Interviewer: The antibody Fv covers a patch of human STARD7 (StAR-related lipid transfer protein 7) where strands and a lysine-rich loop lie beside a helix. These are the sequences, each chain numbered sequentially.

Target: FQSSGVQHHPPEPKAQTEGNEDSEGKEQRWEMVMDKKHFKLWRRPITGTHLYQYRVFGTYTDVTPRQFFNVQLDTEYRKKWDALVIKLEVIERDVVSGSEVLHWVTHFPYPMYSRDYVYVRRYSVDQENNMMVLVSRAVEHPSVPESPEFVRVRSYESQMVIRPHKSFDENGFDYLLTYSDNPQTVFPRYCVSWMVSSGMPDFLEKLHMATLKAKN

Starting design: VH: QVQLQESGPGLVKPSETLSLTCTVSGGSISVYYWTWIRQPPGKGLEWIGYIYYSGRTKYNPSLKSRATISVDTSKNQFSLKLSSVTAADTAVYYCAREGNSTTWDYFDSWGQGTLVTVSS VL: AIQMTQSPSSLSASVGDRVTITCRASQDIYNSLSWYQQKPGKAPKLLIYKASSLQSGVPSRFAGRGSGTDFTLTISSLQPEDFATYYCLQDQNYPWTFGQGTKVEIK

The predicted pose of the binder on its target:
Amino acid sequence: FQSSGVQHHPPEPKAQTEGNEDSEGKEQRWEMVMDKKHFKLWRRPITGTHLYQYRVFGTYTDVTPRQFFNVQLDTEYRKKWDALVIKLEVIERDVVSGSEVLHWVTHFPYPMYSRDYVYVRRYSVDQENNMMVLVSRAVEHPSVPESPEFVRVRSYESQMVIRPHKSFDENGFDYLLTYSDNPQTVFPRYCVSWMVSSGMPDFLEKLHMATLKAKN
Amino acid sequence: QVQLQESGPGLVKPSETLSLTCTVSGGSISVYYWTWIRQPPGKGLEWIGYIYYSGRTKYNPSLKSRATISVDTSKNQFSLKLSSVTAADTAVYYCAREGNSTTWDYFDSWGQGTLVTVSS
Amino acid sequence: AIQMTQSPSSLSASVGDRVTITCRASQDIYNSLSWYQQKPGKAPKLLIYKASSLQSGVPSRFAGRGSGTDFTLTISSLQPEDFATYYCLQDQNYPWTFGQGTKVEIK
């Protein structure tokens, strides 16, 4: 990530010849699958699966980084603007560390059963490095055992870094989202394509619109 | 209902600069993407580029060295300049607005088009 | 750049016919495709976006289908006002590219 200097258009992620390799030495490289006006989307295979890790590099000039950060943290607001959410509740909150454990239940495309996630998230505003960070990963929690109603996702990671163009309270920022998910068992190729065709783009559009509405 | 109207000279000499303006009425130019598209007579459509109201642009690589799109929010207008024109640049030029989606690129409103002929 | 190939280049049909136009992308564009209608001397008009979403004000006889690389536009019962040239456009990756067009003519 760059420091807090002026940046009008962030560079694309580097194509790395030394990128991640599988156990047989084959290089796993990022493939750009979407190049849109507000963001670019890449993916790379997760070794040993038919699933992908995703990366988004996006830019907005009409909302502040603080607004964008806060909208993602507001679980009650998320339930209003994200129609895929069935349930999103904070199970446990540690005020000292700032970590939270959440239970998230979401629709998946027909004929997939809905999935549920139990994850810890941590978020911070890093003044020294001029960035805001949100990180999440799947965990086990005794208060949320698996249910036959949903398919529990056990391998889920998400990281977002937000860098202002100016300050956290002025319009304009870049963000980098890295996301991986193993929604388990039989996952049809139609559902893998759905992530690119609808899942990620619709989420990002709804998040932007929700941020604009919260600003006013 | 937003309306777009192209204006500019219909005849341009070879090697000169083609200059067009799109006037937007019935809506604000703010928070939208604004696009130029052209169509040579009897042929298909070619995307030239867009401008975001804040000034950010993107161009078709085939035209990037010659095309400049600009916006004047105070006049509710955006413009195209295409330098070093040849007969191959003869076309109907359209301005267009992208739809209400901030993520998806489709053109829901078009101007009537203006023919620009490149001839000596 | 992603190349878009339409077929047929032209077709002749009668009022009331079911007409199908195809568009093929040179690589996976998922559902990032829109369809436009252009009558002679007029600007294109948006019919379908995101492969299958009908634009407001467009008659329900127009339907878009497909994903990936193969897409179709179907007019279920052709009307006199539907004689026009139809274009597809991909918006998956820059630069945006149109198909070469399909002309629908009266038989």

How does the binder sit there?

Designer: All structures and outcomes here are computed, not measured. VH E98 and D105 form salt bridges with target K37, and VL D91 pairs with target K36. CDR-H3 and CDR-L1 reach the helix, while CDR-L3 follows a strand. Each candidate is compared with the template, the best design so far.

Interviewer: What about T to G at position 103 of VH, with Y to F at position 30 of VL?

Designer: VH T103 rests against target F39, P201 and E205. VL Y30 hydrogen-bonds to target R43 and lies on S193, V196 and S197. Predicted affinity falls sharply, and the binder cannot be placed reliably. Both substitutions remove a hydroxyl, and glycine may loosen CDR-H3, but their effects cannot be separated.

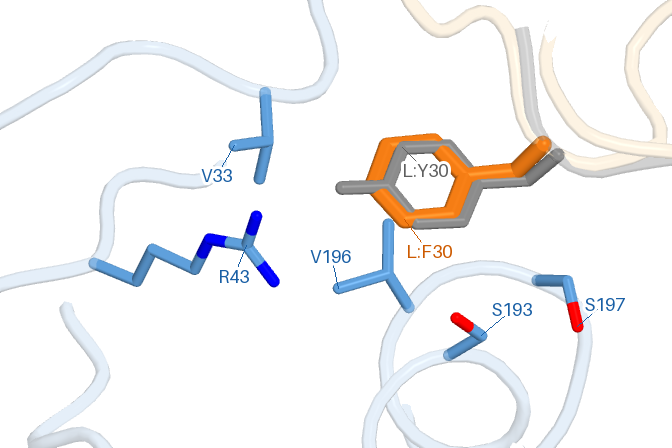
Y to F at VL position 30, with the old side chain gray, the new one orange, and target residues including R43, V196 and S197 blue. Each close-up shows one of several predicted models, with close polar atoms joined by dashes; the text goes by what most predictions agree on, which may be fewer bonds.

Interviewer: And Q to M at position 92 of VL?

Designer: This CDR-L3 glutamine hydrogen-bonds to the backbone of target V33, touches M34 and pairs backbone to backbone with D35. The candidate is a far poorer predicted binder, with no dependable pose. Methionine lacks the amide, which may help align the loop with the strand.

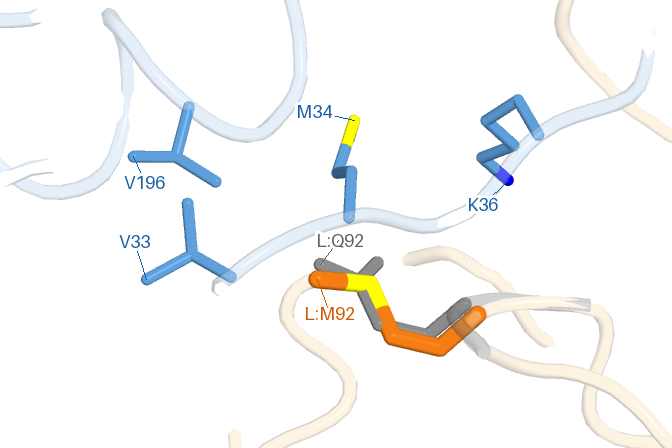
Q to M at VL position 92, with target V33, M34, K36 and V196.

Interviewer: How about T to A at position 103 of VH, plus Y to I at position 94 of VL?

Designer: The threonine sits against target F39, P201 and E205, and the tyrosine against target D35. This pair is predicted to bind much worse. Its placement is too uncertain to interpret, and either substitution could be responsible.

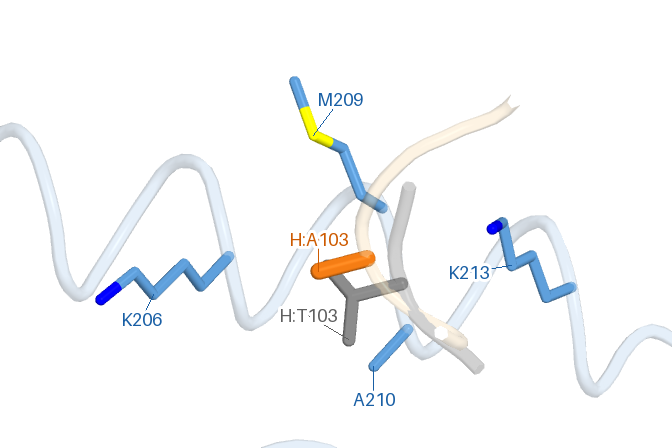
T to A at VH position 103, with the old binder overlaid on the new pose, beside target K206, M209, A210 and K213.

Interviewer: Suppose VH takes N to Y at position 100 and T to S at position 103.

Designer: VH N100 has no lasting contact, while T103 has the packing just described. Predicted affinity rises slightly, and this becomes the template. VH Y100 lies on target M209. VH S103 still touches target P201, hydrogen-bonds to its backbone, and uses its own backbone to bond with target K36 and E205. A small hydroxyl side chain may suit this spot, though the gain could come from the tyrosine.

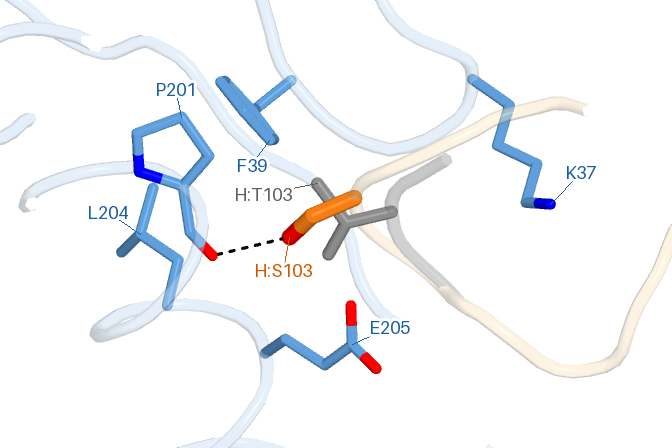
T to S at VH position 103, with target F39, P201 and E205.

Interviewer: What does R to E at position 56 of VH do?

Designer: In the template, this CDR-H2 arginine only grazes target K37, H38 and T59. Predicted affinity increases, so the substitution is kept. The glutamate itself just brushes target K37 and T61, while VH S54 gains a hydrogen bond to T61. The likely reason is charge: an acid should be more comfortable than arginine beside a lysine-rich loop.

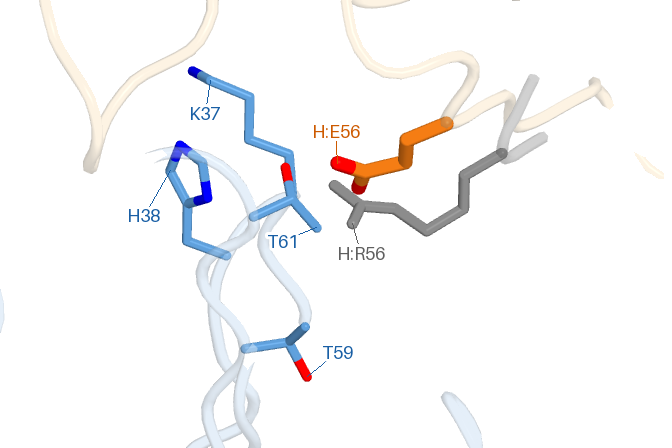
R to E at VH position 56, with target K37, H38, T59 and T61.

Interviewer: And V to S at position 31 with S to H at position 54, both in VH?

Designer: VH V31 makes no stable contact, and S54 has that bond to target T61. Predicted affinity is about the same, so the template stays. VH S31 is also unengaged, and H54 only skims T61. Elsewhere VH Y52 settles against T61, while VH E98 loses its salt bridge to target K37, so gains and losses may cancel.

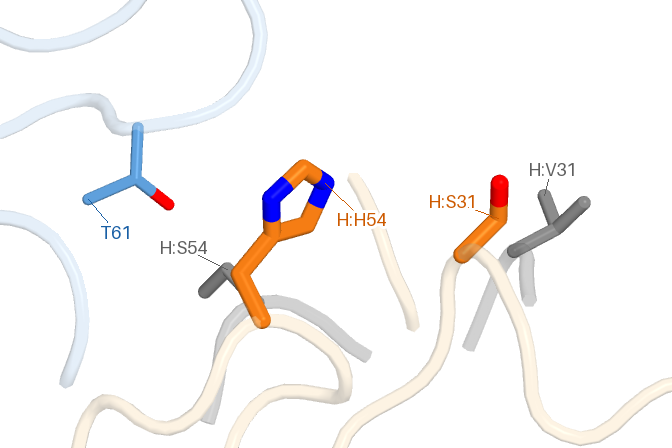
S to H at VH position 54 and V to S at VH position 31, with target T61.

Interviewer: What if VH has V to K at position 31 and Y to W at position 33?

Designer: In CDR-H1, the valine has no regular partner, whereas the tyrosine lies against target K37 and H38 and hydrogen-bonds to H38. Predicted affinity hardly moves, and neither substitution is kept. The lysine finds no partner either. Tryptophan preserves the packing without the hydrogen bond, suggesting that the aromatic face matters more here.

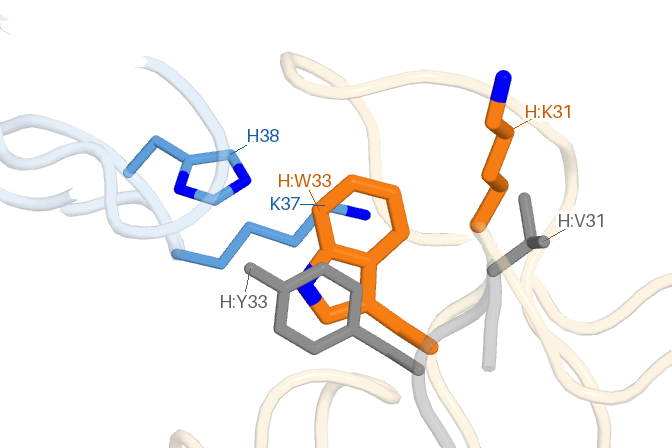
Y to W at VH position 33 and V to K at VH position 31, with target K37 and H38.

Interviewer: Take T to K at position 102 of VH and N to Y at position 31 of VL.

Designer: VH T102 touches target H38 and H208. VL N31 rests on target S197 and bonds to its backbone. The candidate is predicted to bind worse and is set aside. The lysine lies along target E205 and M209, with backbone bonds to K37 and E205, while neighbouring VH S101 loses its bonds to those residues. The tyrosine touches S197 without the hydrogen bond. Either bulkier residue may disturb a close polar fit.

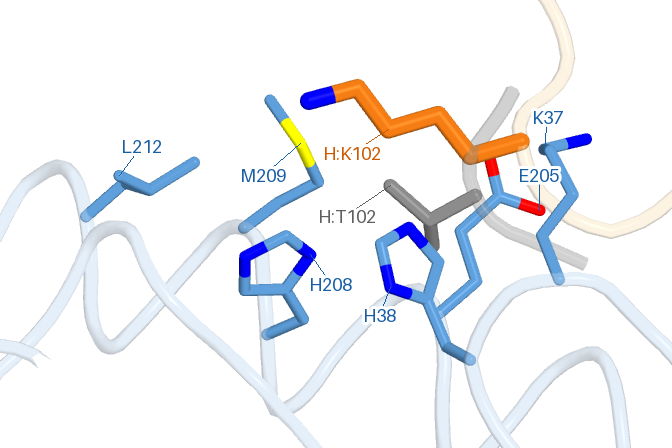
T to K at VH position 102, with target K37, H38, E205, H208 and M209.

Interviewer: How do V to R at position 31 and K to R at position 58 of VH fare?

Designer: VH V31 is still unengaged, and K58, in CDR-H2, sits near the like charge of target K40. This is a slightly better predicted binder, and both substitutions carry forward. VH R58 remains near K40 but forms a salt bridge with target D35, while VH R31 scarcely reaches target L212. The bridge is a plausible cause, though no candidate isolates it.

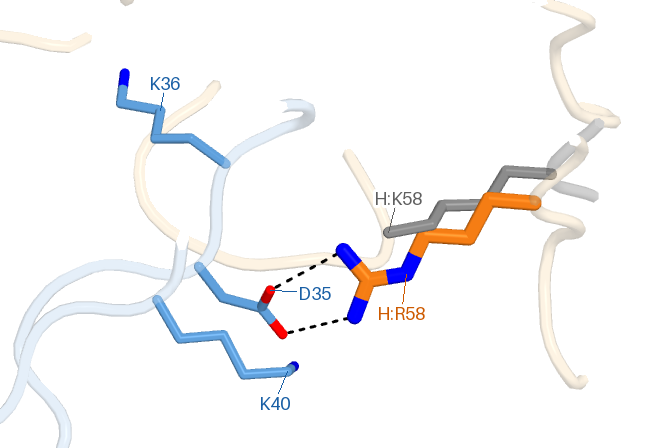
K to R at VH position 58, with target D35, K36 and K40.

Interviewer: What about Q to H at position 92 of VL?

Designer: The glutamine here bonds to the backbones of target V33 and D35. Predicted affinity decreases, so the template stands. Histidine retains both bonds and adds contact with target M34, while some CDR-H3 bonds rearrange. These contacts do not clearly explain the loss.

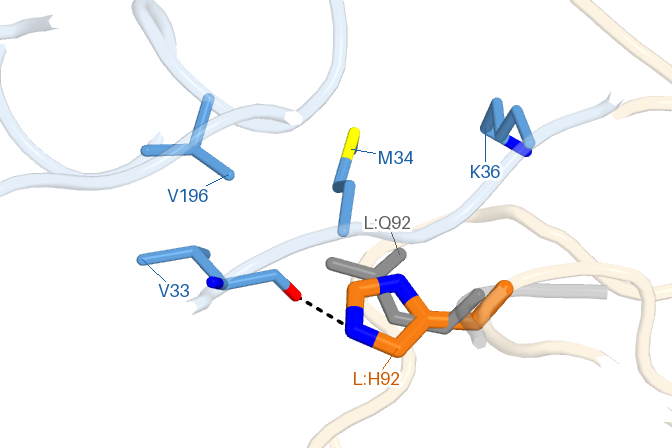
Q to H at VL position 92, with target V33, M34, K36 and V196.

Interviewer: And Q to V at position 92 of VL?

Designer: The same bonds to target V33 and D35 are at stake. Predicted affinity is essentially unchanged, and valine is not adopted. It keeps the backbone pairing with D35 and loses the bond to V33, perhaps compensating by leaning on target M34.

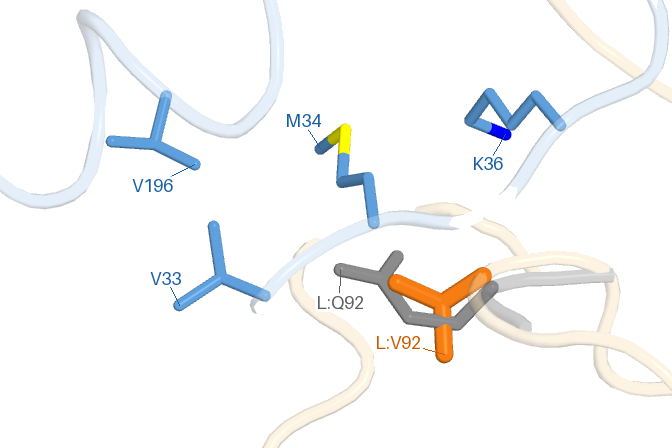
Q to V at VL position 92, with target V33, M34, K36 and V196.

Interviewer: And Q to N at position 92 of VL?

Designer: Again the glutamine starts out bonded to target V33 and D35. This candidate is predicted to bind better and becomes the template. Asparagine holds both bonds, and VL Y30 now nestles against target V33 and M34, although VL N93 loses a bond to the D35 backbone. The shorter amide may leave room for the tyrosine. A preference for a compact polar residue would also fit the methionine, histidine and valine results.

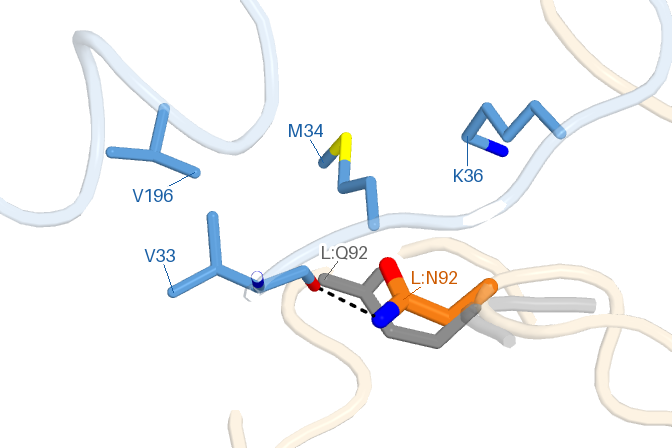
Q to N at VL position 92, with target V33, M34, K36 and V196.

Interviewer: What happens with S to R at position 101 of VH?

Designer: This CDR-H3 serine hydrogen-bonds to target H208 and touches M209. Predicted affinity stays about level, so serine remains. Arginine lies along target H208 and L212, and CDR-H2 picks up contacts with the target's N-terminus. Those may be offset by VH Y33 losing its hold on target H38 and VH Y52 its bond to target D62.

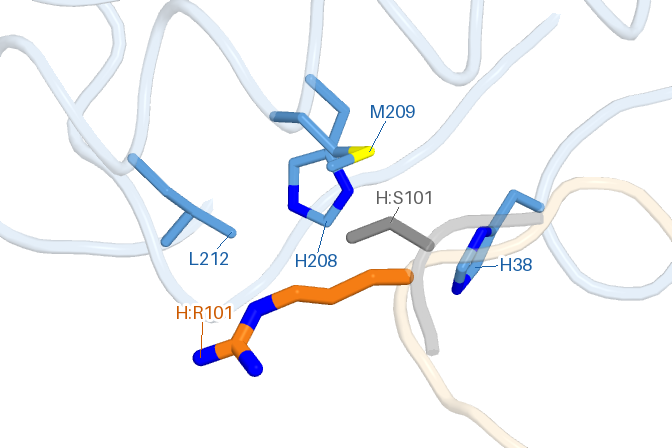
S to R at VH position 101, with target H38, H208, M209 and L212.

Interviewer: And R to Y at position 31 with S to H at position 54, both in VH?

Designer: The arginine brushes target L212, and the serine bonds to target T61. The candidate is predicted to bind about as well, leaving the template unchanged. Tyrosine makes no persistent contact, while histidine touches and bonds to T61, apparently filling the serine's role.

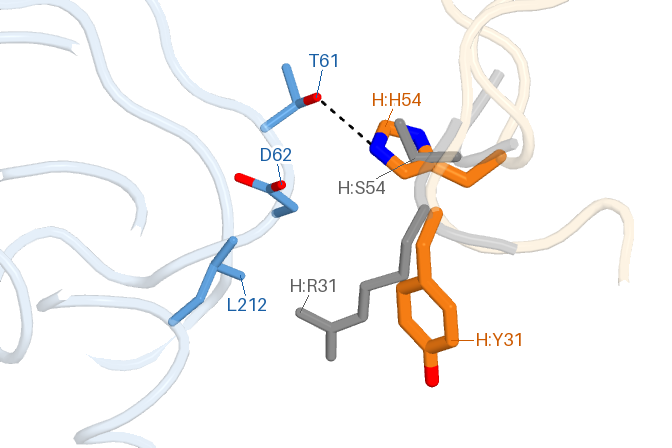
S to H at VH position 54 and R to Y at VH position 31, with target T61, D62 and L212.

Interviewer: Which design comes out best overall?

Designer: The one carrying VH R31, E56, R58, Y100 and S103 with VL N92. It is a far better predicted binder than the start, with a confidently modelled interface.

Its sequence is: VH: QVQLQESGPGLVKPSETLSLTCTVSGGSISRYYWTWIRQPPGKGLEWIGYIYYSGETRYNPSLKSRATISVDTSKNQFSLKLSSVTAADTAVYYCAREGYSTSWDYFDSWGQGTLVTVSS VL: AIQMTQSPSSLSASVGDRVTITCRASQDIYNSLSWYQQKPGKAPKLLIYKASSLQSGVPSRFAGRGSGTDFTLTISSLQPEDFATYYCLQDNNYPWTFGQGTKVEIK

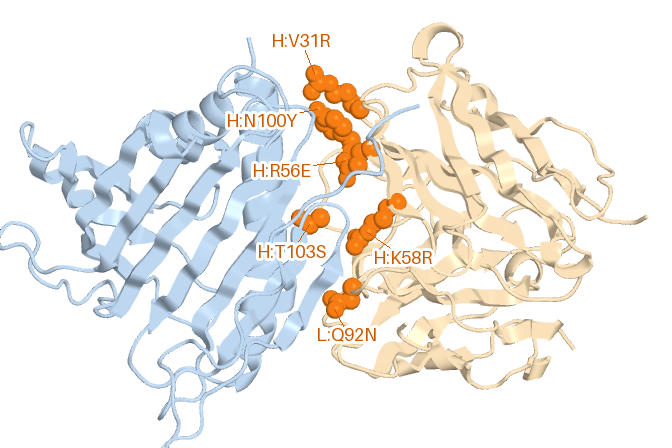
The whole final complex, with the target pale blue, the binder pale orange and side chains that differ from the start as orange spheres.

Interviewer: So what does this target want from a binder?

Designer: The predictions favor acids around its lysine loop: VL D91 for target K36, VH E98 and D105 for target K37, and glutamate over arginine nearby at VH 56. An aromatic residue at VH 33 covers target K37 and H38, and arginine at VH 58 can pair with target D35. Along the strand, they favor a short amide at VL 92. Against the helix, the best model places aromatic rings at VH 100, VH 104 and VL 30, and a small hydroxyl side chain at VH 103. VH 31 and 54 appear tolerant.

They argue against methionine or histidine at VL 92. With less certainty, because these substitutions come in pairs, they also discourage removing the hydroxyl at VH 103, replacing the tyrosines at VL 30 and 94, or adding bulk at VH 102 and VL 31.